A minibinder against SecB from Rickettsia conorii

A proline set within a helix, between two phenylalanines, marks the binding site on the protein-export protein SecB from Rickettsia conorii. The binder has 94 residues and meets this surface with two helices.

Target sequence: MSTINTDTNETMPHISVNAQYIKDLSLENPSAPSSLAALDQRPQIDLSLDINITNLSEENFYEVELNIEAIARNEKYKLFQIELKYAGVFNLINIDSEQHPVLLSVHCPAMIFPFARKIIASCTQDAGFQPLMIDPIDFGALYHKKMSEHQN

Starting binder sequence: GISARDRALALALQEQLAMLWRSIDPVEDKALKRVLLNAFKETLEAVKRNYKASVDDPNAVMKGTVEEDEDGNATLTLGLSGDPELEATYFMPN

This is the structural model for those sequences.
Amino acid sequence: MSTINTDTNETMPHISVNAQYIKDLSLENPSAPSSLAALDQRPQIDLSLDINITNLSEENFYEVELNIEAIARNEKYKLFQIELKYAGVFNLINIDSEQHPVLLSVHCPAMIFPFARKIIASCTQDAGFQPLMIDPIDFGALYHKKMSEHQN
Amino acid sequence: GISARDRALALALQEQLAMLWRSIDPVEDKALKRVLLNAFKETLEAVKRNYKASVDDPNAVMKGTVEEDEDGNATLTLGLSGDPELEATYFMPN
């Protein structure tokens, strides 16, 4: 009897990205068309990002969700508001559970953020604006700041 | 030539990849560092495909490779076809 055993993939430490998807996307363009004629002023962008991590029913499976909101205003108008919940499902195979928090808070978000950035850029461009190109995010710095300090 | 928009997108993606790369370097657990390097390679390929899908110019191709030497040191090379000034190289000791 000859059975090819491929369990080396199952026994080696590994991170698998099993799915990526938009959970929620909304765009408001509340002052169009008037706002599109008044783009001579540089807009102010208010950006927020939250990371939500959910244990899934299968062991070592997690959903990592980026919740991104951007609001653009100038002196005359609210130009746009976009909200995106973008997520990935990660399987952390043969990795010590002590390592899971940093992986899920730093490395997993960094792996999916480029795709969330593209969605926001494309959506704001379709709304009639210059595409909003969110600056690169240092998830390691965010994680360490959150862990090390409480700010008033 | 490559449009200013497509070049700006490539630069932003390269910078994000470089930040991810640098986050792996201080990891002291060698087995975990190996896991993260392998996951980075998968992410790099996915970003290259996403860039290709995002641009119309067939000459705008994001380049990226990870090469490892005999000692387990890794080198990331990033670039953009048609713009040699965006080429960058990053090193990660074993």

All structures and binding outcomes here are computed, so experiments might tell a different story.

At the start, the binder's first helix runs from Arg5, at target Gln125, to Ser23, at target His107. Its second helix lays mostly nonpolar side chains against target residues that include Leu103, Met111, Pro114 and Phe115. Each step makes one mutation in the running best, initially the starting design.

Arg5→Pro, early in the first helix, comes out level with the start in the prediction. The arginine hydrogen-bonds to target Gln125, whereas proline makes no lasting contact. The backbone of binder Ala12 gains a hydrogen bond to target Arg117, which may offset the loss. Arg5 stays.

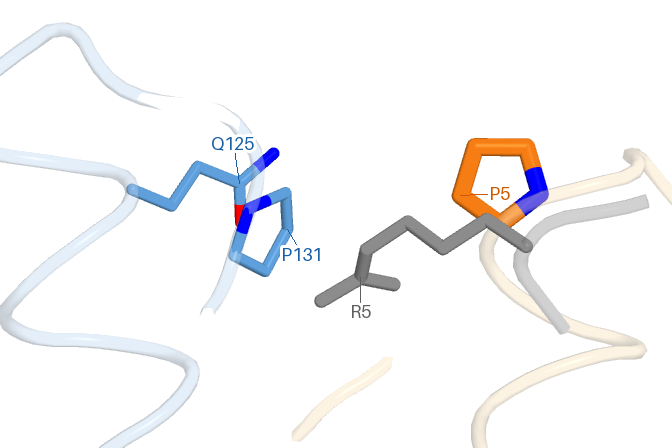
Arg5→Pro is shown near target Gln125 and Pro131, with the old side chain in gray, the new one in orange and target residues in blue. Only one of the repeated predictions is pictured each time, with dashes for its possible hydrogen bonds; the text goes by what most predictions agree on, which may be fewer bonds.

Gln16→Leu, midway along the same helix, comes out behind and is dropped. Glutamine rests against target Phe113 and Pro136 and hydrogen-bonds to the backbone of Ile137. Leucine cannot be placed reliably, so its contacts are unknown, but the result suggests that this position needs a polar group.

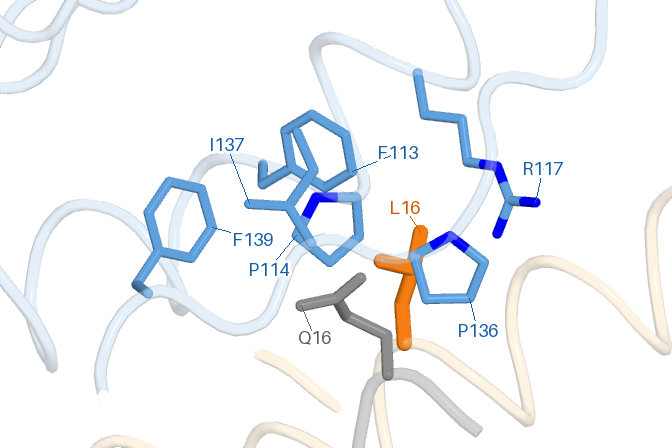
Gln16→Leu is shown with target Phe113, Pro114, Arg117, Pro136 and Ile137.

Leu20→Phe, a turn further on, puts the design ahead in the prediction. Leucine touches only target His107, while the larger ring also reaches Ala110 and Met111, probably covering this largely nonpolar patch more fully. Elsewhere, binder Ser23 gains a backbone hydrogen bond to target His107, and binder Leu32 and Asn50 pick up target Ile95 and Lys118, respectively. Phe20 is carried forward.

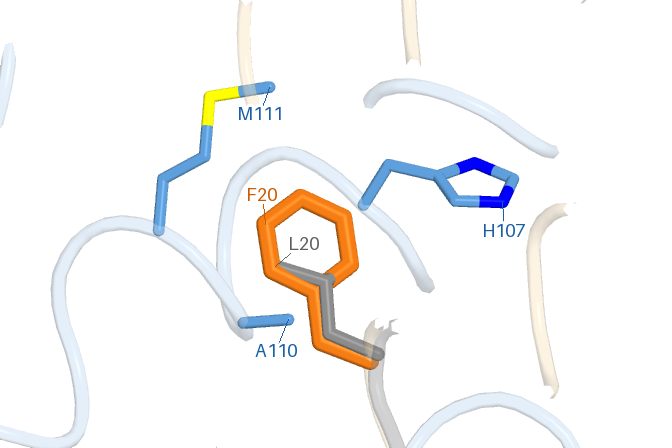
Leu20→Phe is shown with target His107, Ala110 and Met111.

With Asn50→Asp, in the second helix, the design comes out ahead of the running best. Asparagine lies against target Phe115 and Lys118. Aspartate, similar in shape but negatively charged, keeps the Phe115 contact and forms a salt bridge with the lysine. That pairing plausibly explains the gain, although contacts also shift along the first helix, where Arg5 loses its hydrogen bond to target Gln125 and Phe20 leaves target His107. Asp50 is kept.

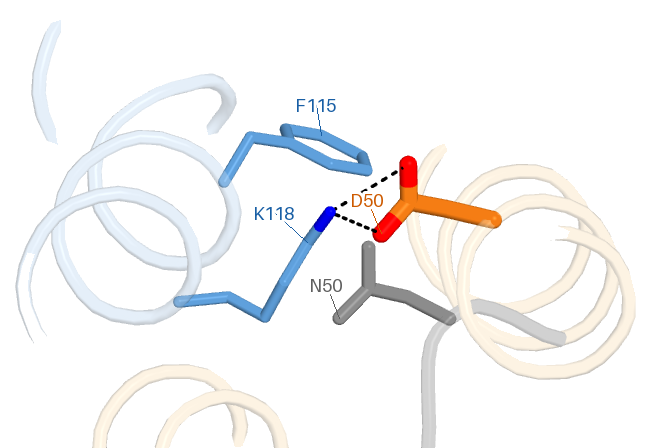
Asn50→Asp is shown with target Phe115 and Lys118.

Gln16→Asp comes out far ahead in the prediction. This first-helix position gives up its contact with target Pro136 and its hydrogen bond to Ile137, stays against Phe113 and Pro114, and now forms a salt bridge with Arg117. A charge pair beside nonpolar residues can be partly sheltered from water, which may account for the size of the gain. Binder Arg5 also recovers its hydrogen bond, and Phe20 returns to target His107. Asp16 joins Phe20 and Asp50 in the running best.

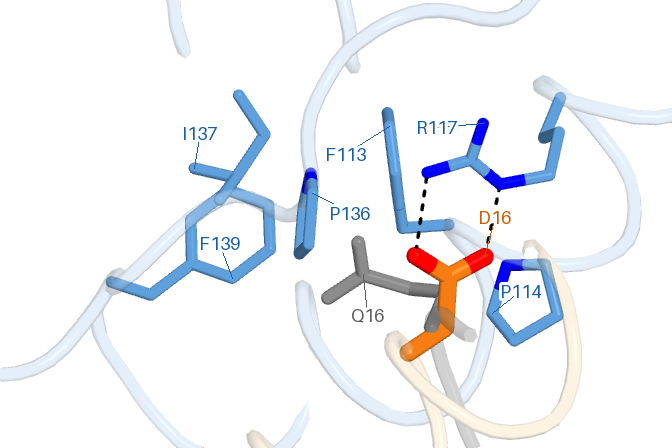
Gln16→Asp is shown with target Phe113, Pro114, Arg117, Pro136 and Ile137.

Asp50→Asn, a return to the starting residue, leaves the prediction about where it was. The contact with target Phe115 survives, the salt bridge to Lys118 goes, and binder Asp29 gains a hydrogen bond to target Gln99. That bond may compensate, or the bridge may matter less once binder Asp16 is present. The running best keeps Asp50.

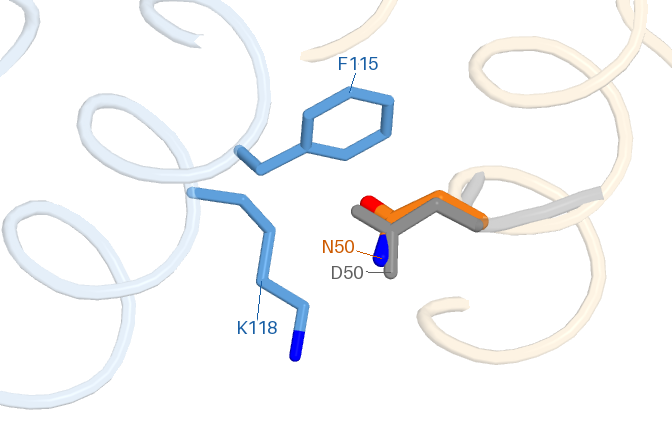
Asp50→Asn is shown with target Phe115 and Lys118.

Ala46→Met, in the second helix, comes out even with the running best. Both side chains touch target Phe115, and the longer methionine finds no further partner, so its bulk seems tolerated but unused. Ala46 remains.

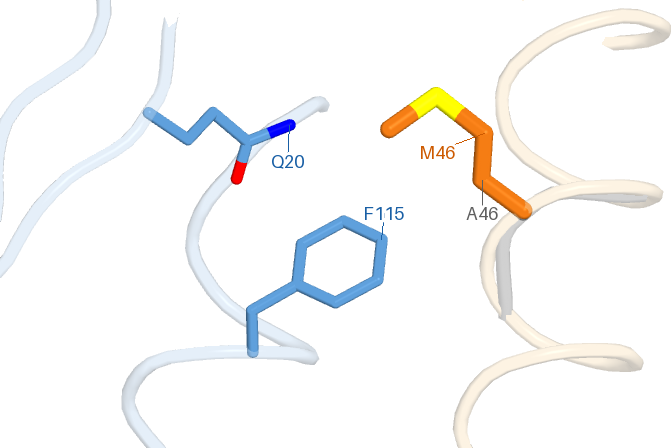
Ala46→Met is shown with target Gln20 and Phe115.

Phe20→His makes little difference to the prediction and is not adopted. The smaller, more polar ring still covers target Ala110 and Met111 but loses His107, and binder Ser23 loses its backbone hydrogen bond to that residue. Those particular contacts appear dispensable in this design.

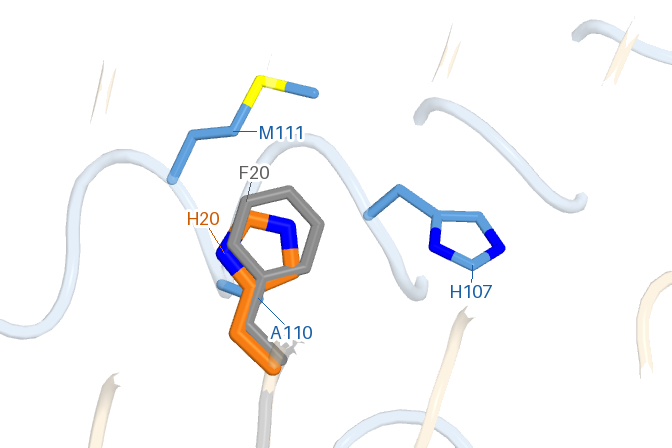
Phe20→His is shown with target His107, Ala110 and Met111.

For Ala39→Gln, in the second helix, the prediction is roughly a tie. Alanine touches only target Met111, while glutamine also reaches the strand residue Ile15 and hydrogen-bonds to its backbone. Binder Leu32 gains target Ile95 as well. The contacts do not explain why these additions bring no advantage, and Ala39 stays.

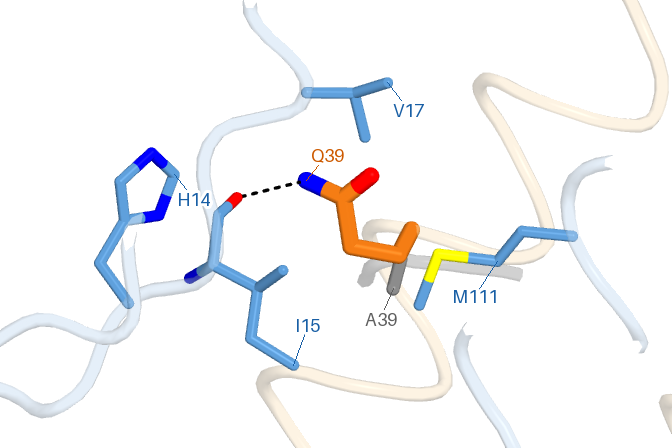
Ala39→Gln is shown with target His14, Ile15, Val17 and Met111.

Met19→Ser, in the first helix, comes out neither ahead nor behind. Methionine lies along the target loop at Ile137 and Asp138, and serine replaces that packing with a hydrogen bond to the Ile137 backbone. The two interactions seem to be of similar value. Met19 is retained.

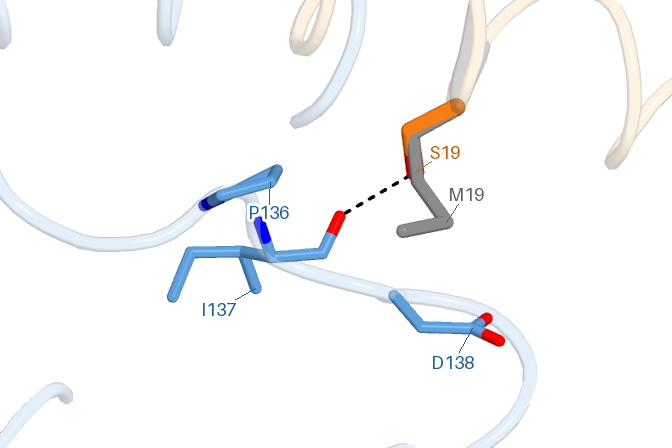
Met19→Ser is shown with target Pro136, Ile137 and Asp138.

Leu9→Met, earlier in that helix, draws level with the running best. The flexible methionine keeps leucine's contacts with target Lys118 and Met133 and adds Arg117, while binder Asp50 gains packing and a backbone hydrogen bond with target Lys118. Leucine apparently fills the space well enough, and it stays.

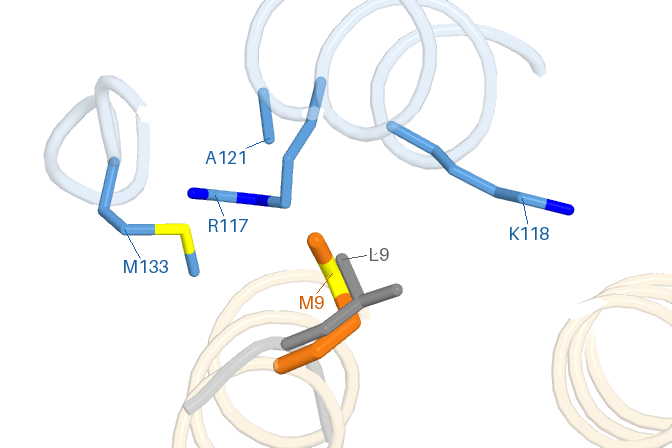
Leu9→Met is shown with target Arg117, Lys118, Ala121 and Met133.

After Asp50→Glu, predicted binding is essentially unchanged. The longer acid preserves the contact with target Phe115 and the salt bridge to Lys118. It also lies against that lysine, which binder Leu9 no longer touches, so the exchange may simply balance out. Asp50 remains.

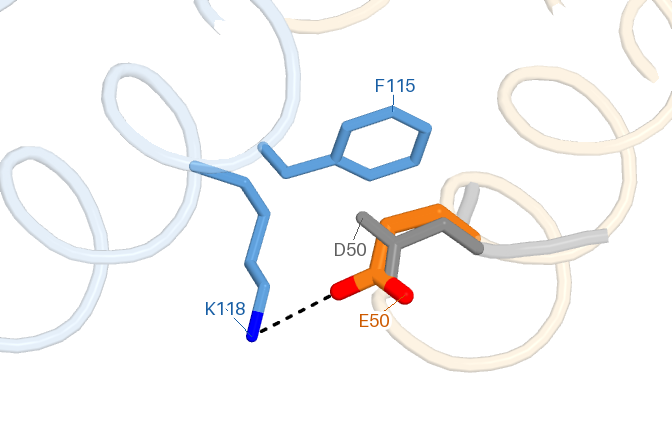
Asp50→Glu is shown with target Phe115 and Lys118.

Ala39→Asp comes out on a par with the running best and is set aside. Aspartate touches target Met111, as alanine does, and finds no charged partner on the target. Since glutamine is also tolerated, the position is probably partly open to solvent.

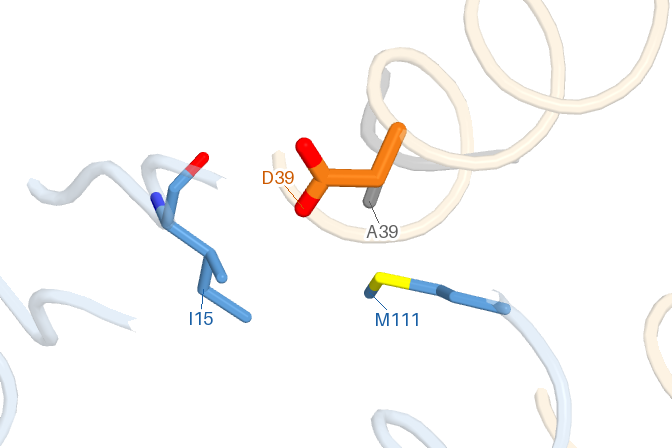
Ala39→Asp is shown with target Ile15 and Met111.

Ala12→Gly, in the first helix, holds even in the prediction. Alanine's packing against target Arg117 gives way to a backbone hydrogen bond with the same residue. Binder Leu9 shifts from target Met133 to Arg117, and binder Ala8 settles against Met133, perhaps making up for the missing methyl group. Ala12 is kept.

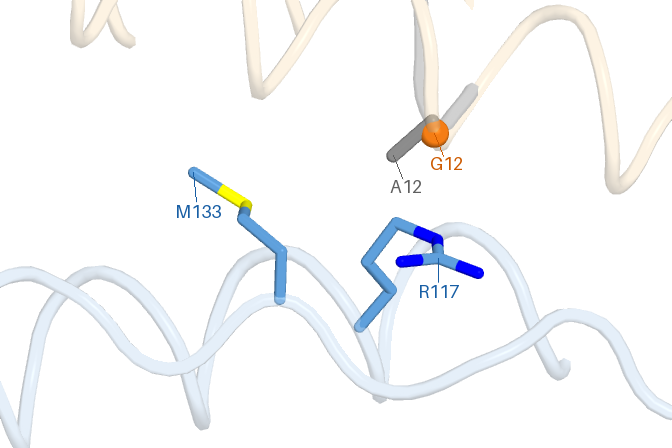
Ala12→Gly is shown with target Arg117 and Met133.

Phe20→Leu, restoring the starting residue, comes out level. Leucine lacks the ring's contact with target His107 but now reaches Ala110 and Met111, which it does not do in the starting design. The earlier advantage of phenylalanine therefore seems to depend on the rest of the binder. Phe20 stays.

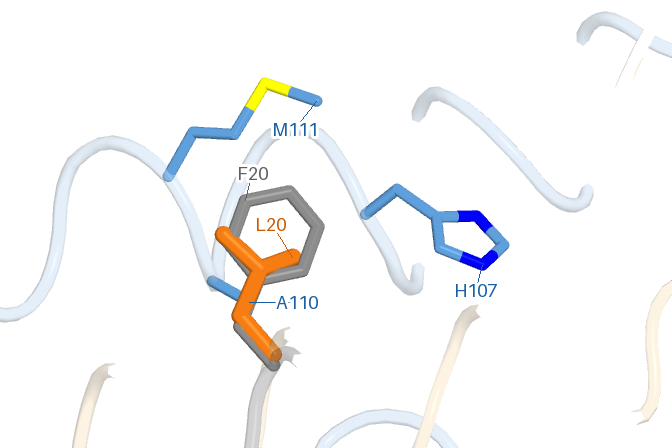
Phe20→Leu is shown with target His107, Ala110 and Met111.

Ala8→Arg, in the first helix, matches the running best in the prediction and is not taken up. Alanine only grazes target Met133, whereas arginine lies against it and hydrogen-bonds to the backbone of Pro131. Binder Leu9 loses target Lys118, and this, along with the cost of ordering a long side chain, may cancel the benefit.

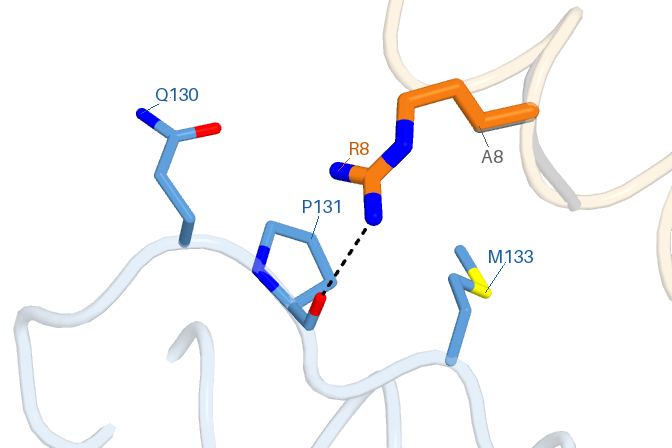
Ala8→Arg is shown with target Gln130, Pro131 and Met133.

The best design overall carries Gln16→Asp, Leu20→Phe and Asn50→Asp. It comes out far ahead of the start in the prediction, and its interface is modelled with confidence.

Final binder sequence: GISARDRALALALQEDLAMFWRSIDPVEDKALKRVLLNAFKETLEAVKRDYKASVDDPNAVMKGTVEEDEDGNATLTLGLSGDPELEATYFMPN

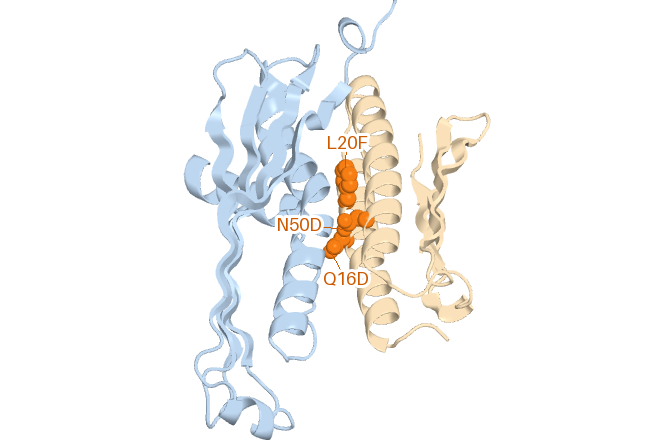
The final complex is shown with the target in pale blue, the binder in pale orange and the side chains that differ from the start as orange spheres.

The predictions favor, above all, an aspartate at binder position 16, paired with target Arg117 beside Phe113 and Pro114. Leucine is the residue to avoid there, since it falls behind even glutamine. At binder position 20 they favor a side chain that covers target Ala110 and Met111, and at position 50 an acid facing target Lys118. These two preferences are looser: in the design with Asp16, histidine or leucine serves about as well at 20, and glutamate or asparagine at 50.

Around these positions, the modelled interface rests on binder Leu13 and Val47 against target Pro114, binder Leu32 and Leu36 against target Leu103, binder Val35 against target Ile15, and binder Thr43 against target Met111. No step varies these mostly nonpolar residues, so their individual worth is untested. Binder positions 5, 8, 9, 12, 19, 39 and 46 accept the mutations tried without predicted gain, so a longer side chain or an added hydrogen bond there should not be assumed to help.